Mutating a minibinder against ribosomal protein uL10

The target is large ribosomal subunit protein uL10 from Cytophagales, possibly a single domain of it: MNRDQKTQVVKDLVEKFSNSANFYLTDSSGMSVAQTNALRRACFDKGIEYRVAKNTLIRKALEQIEGDFEPLVEQGALKGFSAIMFSPETAKLPAQIIKDFRKKNKLEKPLFKAASVETALFIGEKQLNMLSEIKSKDEVLGEVIMLLQSPARTVTAAILSGGGRVAAMVKGIAEKGE

The starting design is a 68-residue minibinder: SPEIARLLVEFARPPSFTRAEAEDFLRRMRRALDADPGVPPENRRRVMELFESYFEINVFAQEDLAHQ

Predicted structure:
């Protein structure tokens, strides 16, 4: 790869990082071509871009975007084989793809190295399960309301209407003094 | 209970919680749940687990990384 090609790769990566609220660093080394293509397909089907890149180019791209990514370097997340999973909106999807892929194929790959969720860093394999279970505020409220057995017809209608109505209905219940 | 409903509104209102606010919310929610005889003990535990998990990811873990 010549200097012009490296410069273009860094520019492409900067754009991808800038347009994605979330990204994951993985290691898929040792996977067959068929296995890698299956992983890439699984990512594509969920709107996740999977991209292999040299660590030096990833580091150069990260230096050009907002955030402190030095812990990734310090903890070895940019060593060895690196592939990036870009998730523009949903933080948990890449984690779920990784866990599901490993289970379905009876593999230990791809290895999870790190994730950036908006600006927060999660480093090391033990973070993967937590990332796969991240719930939004609206999801938490919906589950809590179901567990509290609030007036079932009102809660059910609000949940079916979408997350925004959950907040409004909870406020209405509080104002009625239930 | 009215206290539980007020706490749910507080949780739903934006934008974010500090560590102290999250810990205070958890304490007040547990107390309100324990005081409500209409909420089964298993459901009290599950509700607390949902809030604790949310705050762990969105508040506590973020603060820990910032102070490394």
């Amino acid at each position: 790869m010549n200097r012009d090609q490296k410069t273009q790769v860094v520019k492409d990566l900067v754009e991808k990082f800038s347009n994605s609220a979330n990204f994951y660093l993985t290691d898929s080394s040792g996977m067959s071509v068929a296995q890698t293509n299956a992983l890439r397909r699984a990512c594509f089907d969920k709107g996740i871009e999977y991209r292999v890149a040299k660590n030096t180019l990833i580091r150069k791209a990260l230096e050009q975007i907002e955030g402190d990514f030095e812990p990734l370097v310090e903890q070895g997340a940019l060593k060895g084989f690196s592939a990036i999973m870009f998730s523009p909106e949903t933080a948990k999807l890449p984690a779920q793809i990784i866990k599901d892929f490993r289970k379905k194929n009876k593999l230990e790959k791809p290895l999870f190295k790190a994730a950036s969720v908006e600006t927060a860093l999660f480093i090391g394999e033990k973070q993967l399960n937590m990332l796969s279970e991240i719930k939004s505020k609206d999801e938490v409220l919906g589950e809590v309301i179901m567990l509290l057995q609030s007036p079932a017809r009102t809660v059910t209608a609000a949940i079916l209407s979408g997350g925004g109505r959950v907040a409004a209905m909870v406020k209405g219940i509080a104002e009625k003094g239930e | 209970s009215p206290e539980i409903a007020r706490l749910l509104v507080e949780f739903a209102r934006p934008p974010s919680f500090t560590r102290a606010e999250a810990e205070d919310f958890l304490r007040r929610m547990r107390r309100a749940l324990d005081a409500d005889p209409g909420v089964p003990p298993e459901n009290r535990r599950r509700v607390m687990e949902l809030f604790e998990s949310y705050f762990e990811i969105n508040v506590f873990a973020q603060e820990d990384l910032a102070h490394q």

All structures and binding effects here are model predictions, and experiments might show something different.

The binder docks mainly through its first and third helices. Its Phe11, Val47, Leu50, Phe51 and Tyr54 cover the target helix running from Lys137 to Leu148, while its Leu8 touches target Leu141 and Val170. Farther along the third helix, binder Gln62 and Leu65 reach a target strand at Ala120 and Leu121. Each step mutates the parent sequence, meaning the best design so far.

Step 1. With Arg46Leu, the binder is predicted to bind about as well as before. Both side chains at this third-helix position rest against target Leu147, so a hydrocarbon surface seems to serve with or without a charge. The parent keeps Arg46.

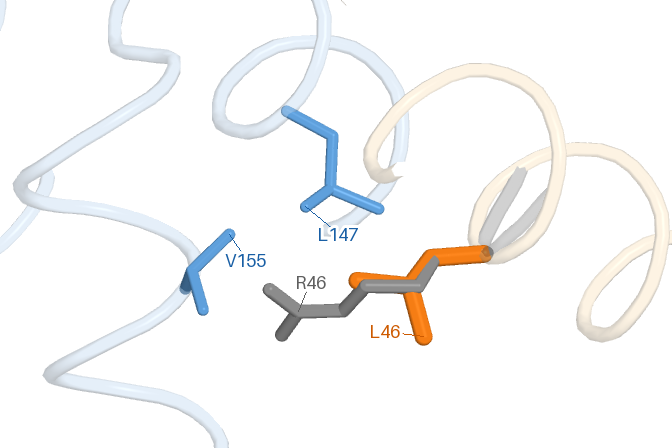
Arg46Leu near target Leu147 and Val155, with the old side chain in gray, the new one in orange and target residues in blue. The close-ups each come from a single predicted structure, whose polar contacts are dashed; the discussion ignores those that don't recur across predictions.

Step 2. Compared with the parent sequence, the binder carrying Leu8Pro shows a predicted gain in affinity. Leucine in the first helix lies against target Leu141 and Val170, whereas proline only grazes Leu141 and Leu148. The pose shifts: binder Ala12 gains a backbone hydrogen bond to target Lys137, and binder Asn43 settles against Leu147, although binder Arg46 now sits near the like-charged Lys135. The benefit probably comes from this repositioning. Pro8 is carried forward.

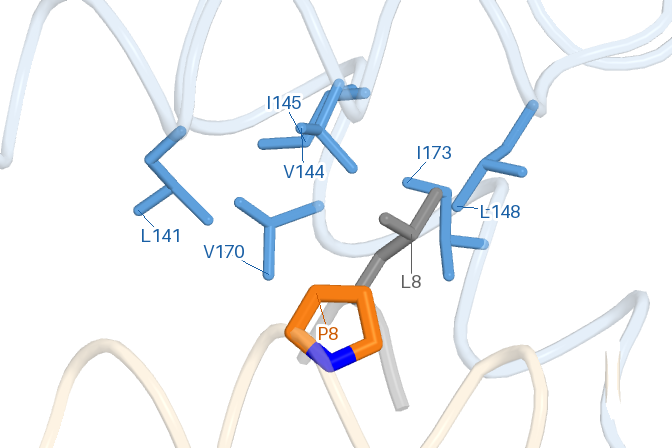
Leu8Pro with target Leu141, Val144, Leu148 and Val170.

Step 3. If the binder acquires Leu50Tyr, the modelled complex becomes far less stable. Leu50, in the third helix, fits against target Lys135, Glu143 and Val144. The tyrosine variant cannot be placed reliably, so its contacts are unknown, but a large ring may simply not fit here. Leu50 stays.

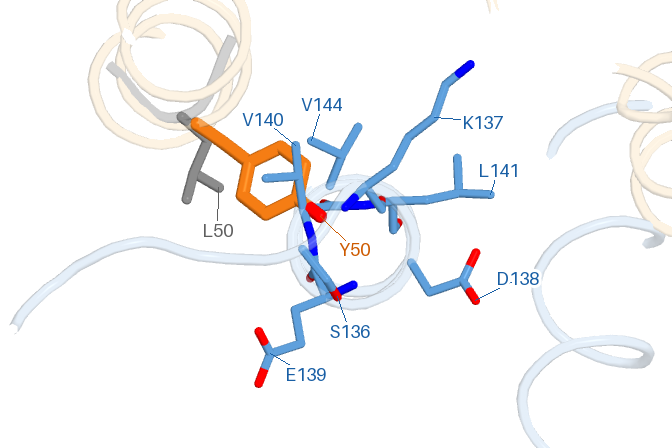
Leu50Tyr laid onto the parent's pose, with target Lys137, Val140 and Val144.

Step 4. As for Ala66Arg, the binder is expected to bind far better. Alanine, near the end of the third helix, has no lasting contact with the target. Arginine forms a salt bridge with target Asp68, hydrogen bonds to the backbones of Asp68 and Thr119, and leans on Leu121. Its length and positive charge appear to give this end of the helix a new anchor. Arg66 joins the parent sequence.

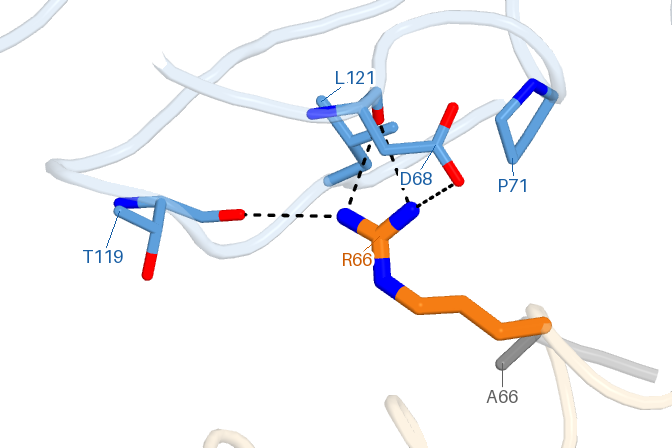
Ala66Arg with target Asp68, Pro71, Thr119 and Leu121.

Step 5. Relative to the parent, Gln68His brings essentially no change in computed affinity. This is the binder's last residue, and neither side chain holds a contact with the target. Gln68 is retained.

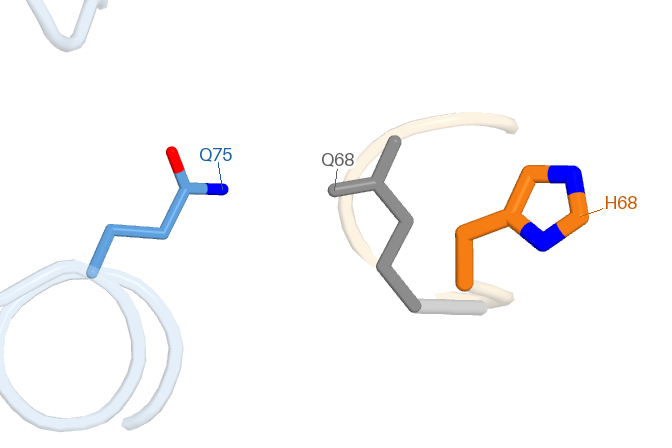
Gln68His with target Gln75.

Step 6. Once the binder takes on Leu65Gln, the complex is predicted to be much less stable. Leucine in the third helix covers target Pro71 and Leu121. Glutamine still touches Leu121 and hydrogen bonds to its backbone, but gives up Pro71. Binder Arg66 also loses its salt bridge and hydrogen bond to Asp68, and binder Gln62 leaves Leu121, while binder Ile57 picks up Ile134. A nonpolar residue at 65 seems to steady the neighboring anchor. The parent keeps Leu65.

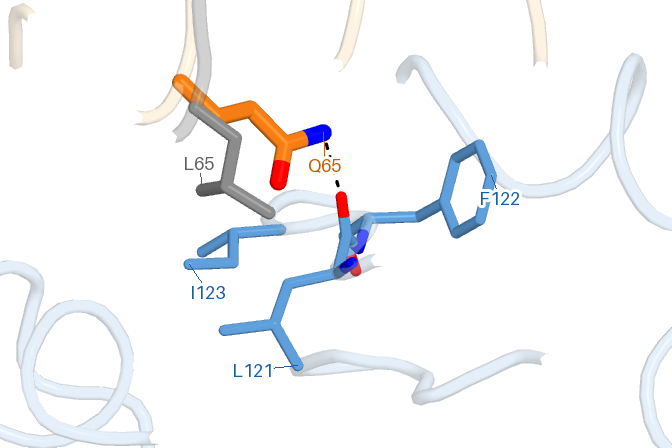
Leu65Gln with target Leu121, Phe122 and Ile123.

Step 7. With Ile57Asn, the binder ends up binding better in the model. Both residues sit in the third helix against target Phe122 and Met130, and binder Arg66 loses its hydrogen bond to the Thr119 backbone. These contacts do not explain the improvement. Asn57 is carried forward.

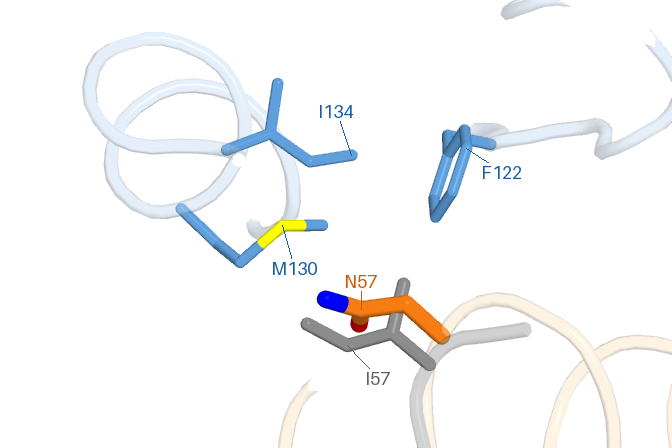
Ile57Asn with target Phe122, Met130 and Ile134.

Step 8. Against the parent sequence, the reversion Pro8Leu shows a predicted loss of affinity. Proline brushes target Leu141, Val144 and Leu148, while leucine presses more firmly on Leu141. However, binder Ile4 loses Leu148 and binder Ala12 loses its backbone hydrogen bond to Lys137, even as Arg46 moves clear of target Lys135. As in step 2, proline seems to help through the placement of its neighbors. Pro8 stays.

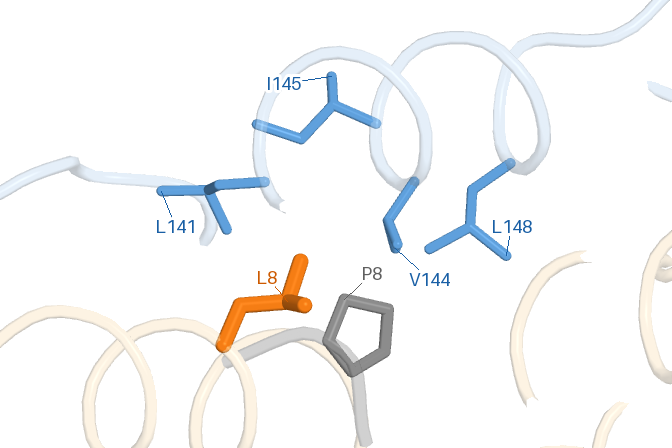
Pro8Leu with target Leu141, Val144, Ile145 and Leu148.

Step 9. Given Asn58Phe, the complex is expected to be more stable. Asparagine in the third helix hardly reaches target Ala120, but phenylalanine nestles against Val117, Ala120 and Ile134. The ring probably buries a nonpolar patch that the small polar residue leaves uncovered. Phe58 enters the parent sequence.

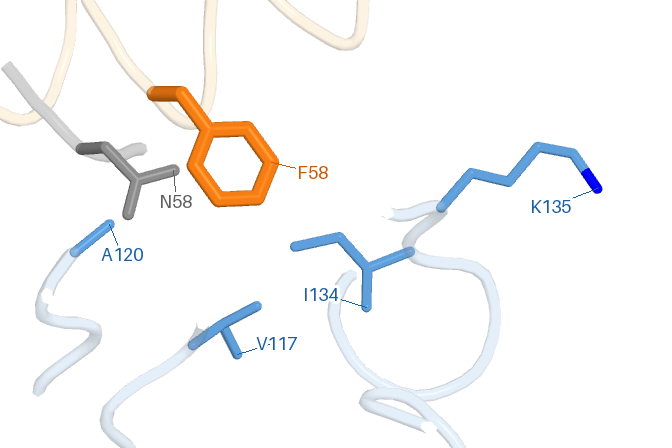
Asn58Phe with target Val117, Ala120, Ile134 and Lys135.

Step 10. In the case of Leu65Glu, the binder is predicted to bind worse. Leucine now contacts target Pro71, Leu121 and Ile123, and glutamate holds none of them. Binder Tyr54 gains a hydrogen bond to target Glu118, and binder Phe58 gains Glu118 and Phe122. Meanwhile binder Asn57 leaves Phe122, Gln62 leaves Leu121, and Arg66 loses its hydrogen bond to the Asp68 backbone. As with glutamine, a polar group appears ill suited to this hydrophobic spot. Leu65 remains.

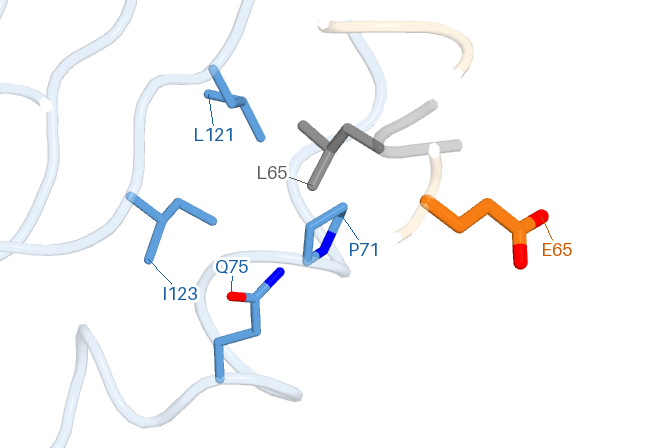
Leu65Glu with target Pro71, Gln75, Leu121 and Ile123.

Step 11. Next to the parent, the binder carrying Gln68Asn has about the same modelled affinity. The terminal glutamine only skims target Gln75 and the shorter asparagine makes no steady contact, so little seems to be at stake. Gln68 stays.

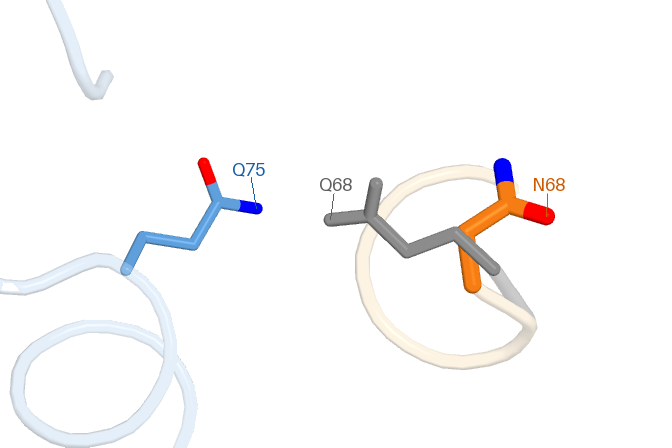
Gln68Asn with target Gln75.

Step 12. If the binder acquires Arg46Gln, the computed complex is about as stable as before. Arginine by now forms a salt bridge with target Glu143 but also lies near the positive Lys135. Glutamine drops both interactions, which may roughly cancel, and keeps the Leu147 contact, as leucine does in step 1. The parent is unchanged.

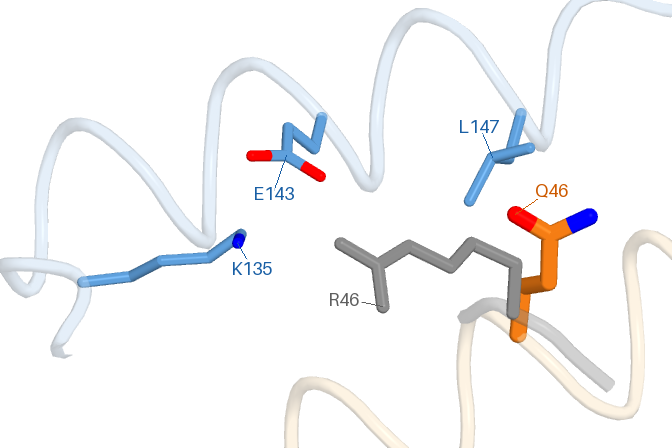
Arg46Gln with target Lys135, Glu143 and Leu147.

Step 13. With Leu50Val, predicted binding stays about level. The smaller side chain trades target Lys135, Glu143 and Val144 for Val140, and binder Ala12 takes over the Leu141 contact from Phe11. The site apparently accommodates a smaller aliphatic residue much more readily than tyrosine. Leu50 is retained.

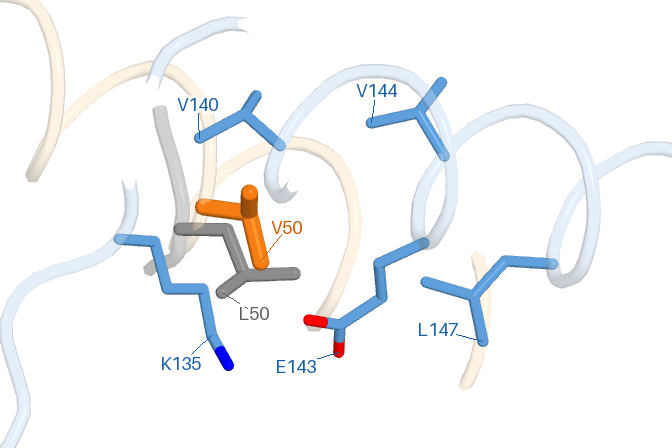
Leu50Val with target Lys135, Val140, Glu143 and Val144.

Step 14. Compared with the parent sequence, Ala5Val leaves the expected affinity much the same. This first-helix position touches target Ala174 in the starting design, but in the current pose neither alanine nor valine engages the target. Ala5 stays.

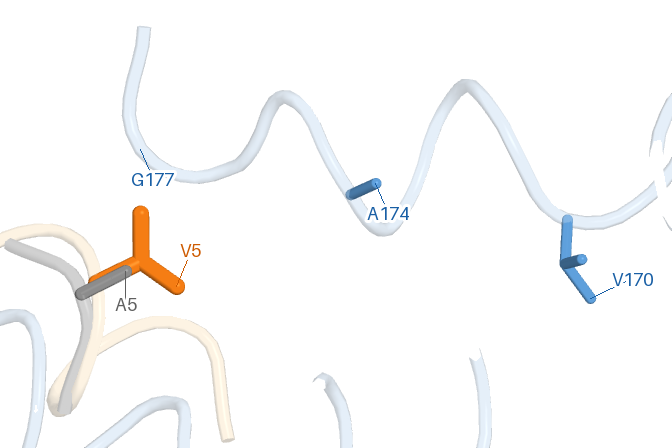
Ala5Val with target Val170, Ala174 and Gly177.

Step 15. When the binder takes on Phe51Leu, the modelled complex is about as stable as its parent. Phenylalanine in the third helix spans target Val140 and Val144, while leucine reaches only Val144. Binder Pro8 gains firmer contact with Leu148 and Ala12 meets Leu141, which may compensate. Phe51 is kept.

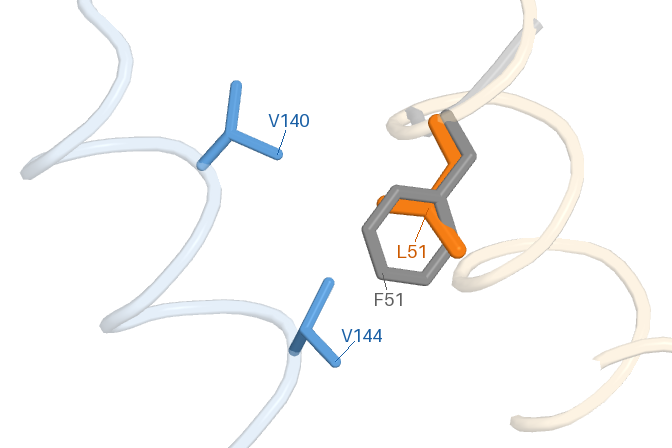
Phe51Leu with target Val140 and Val144.

The best design carries Leu8Pro/Ile57Asn/Asn58Phe/Ala66Arg and is predicted to bind far better than the starting design, through a confidently modelled interface: SPEIARLPVEFARPPSFTRAEAEDFLRRMRRALDADPGVPPENRRRVMELFESYFENFVFAQEDLRHQ

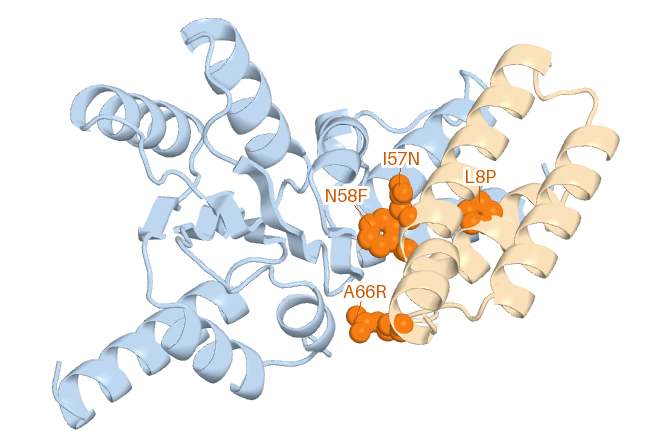
The final complex, with the target in pale blue, the binder in pale orange and side chains that differ from the start as orange spheres.

The predictions favor a binder that covers two regions of this target. Along the Lys137 to Leu148 helix, binder Phe11, Val47, Leu50, Phe51 and Tyr54 supply a largely hydrophobic face, and the backbone at binder positions 11, 12 and 14 hydrogen bonds to target Lys137. Proline is preferred to leucine at 8. Position 50 accepts leucine or valine, and 51 accepts phenylalanine or leucine.

Around target Ala120 and Leu121, the predictions favor an aromatic ring at binder position 58, leucine at 65, and arginine at 66 to pair with target Asp68. Asparagine outperforms isoleucine at 57 for reasons that remain unclear. The mutations tried at binder positions 5, 46 and 68 make little predicted difference. The changes to avoid are tyrosine at 50, polar or acidic residues at 65, and a return to leucine at 8.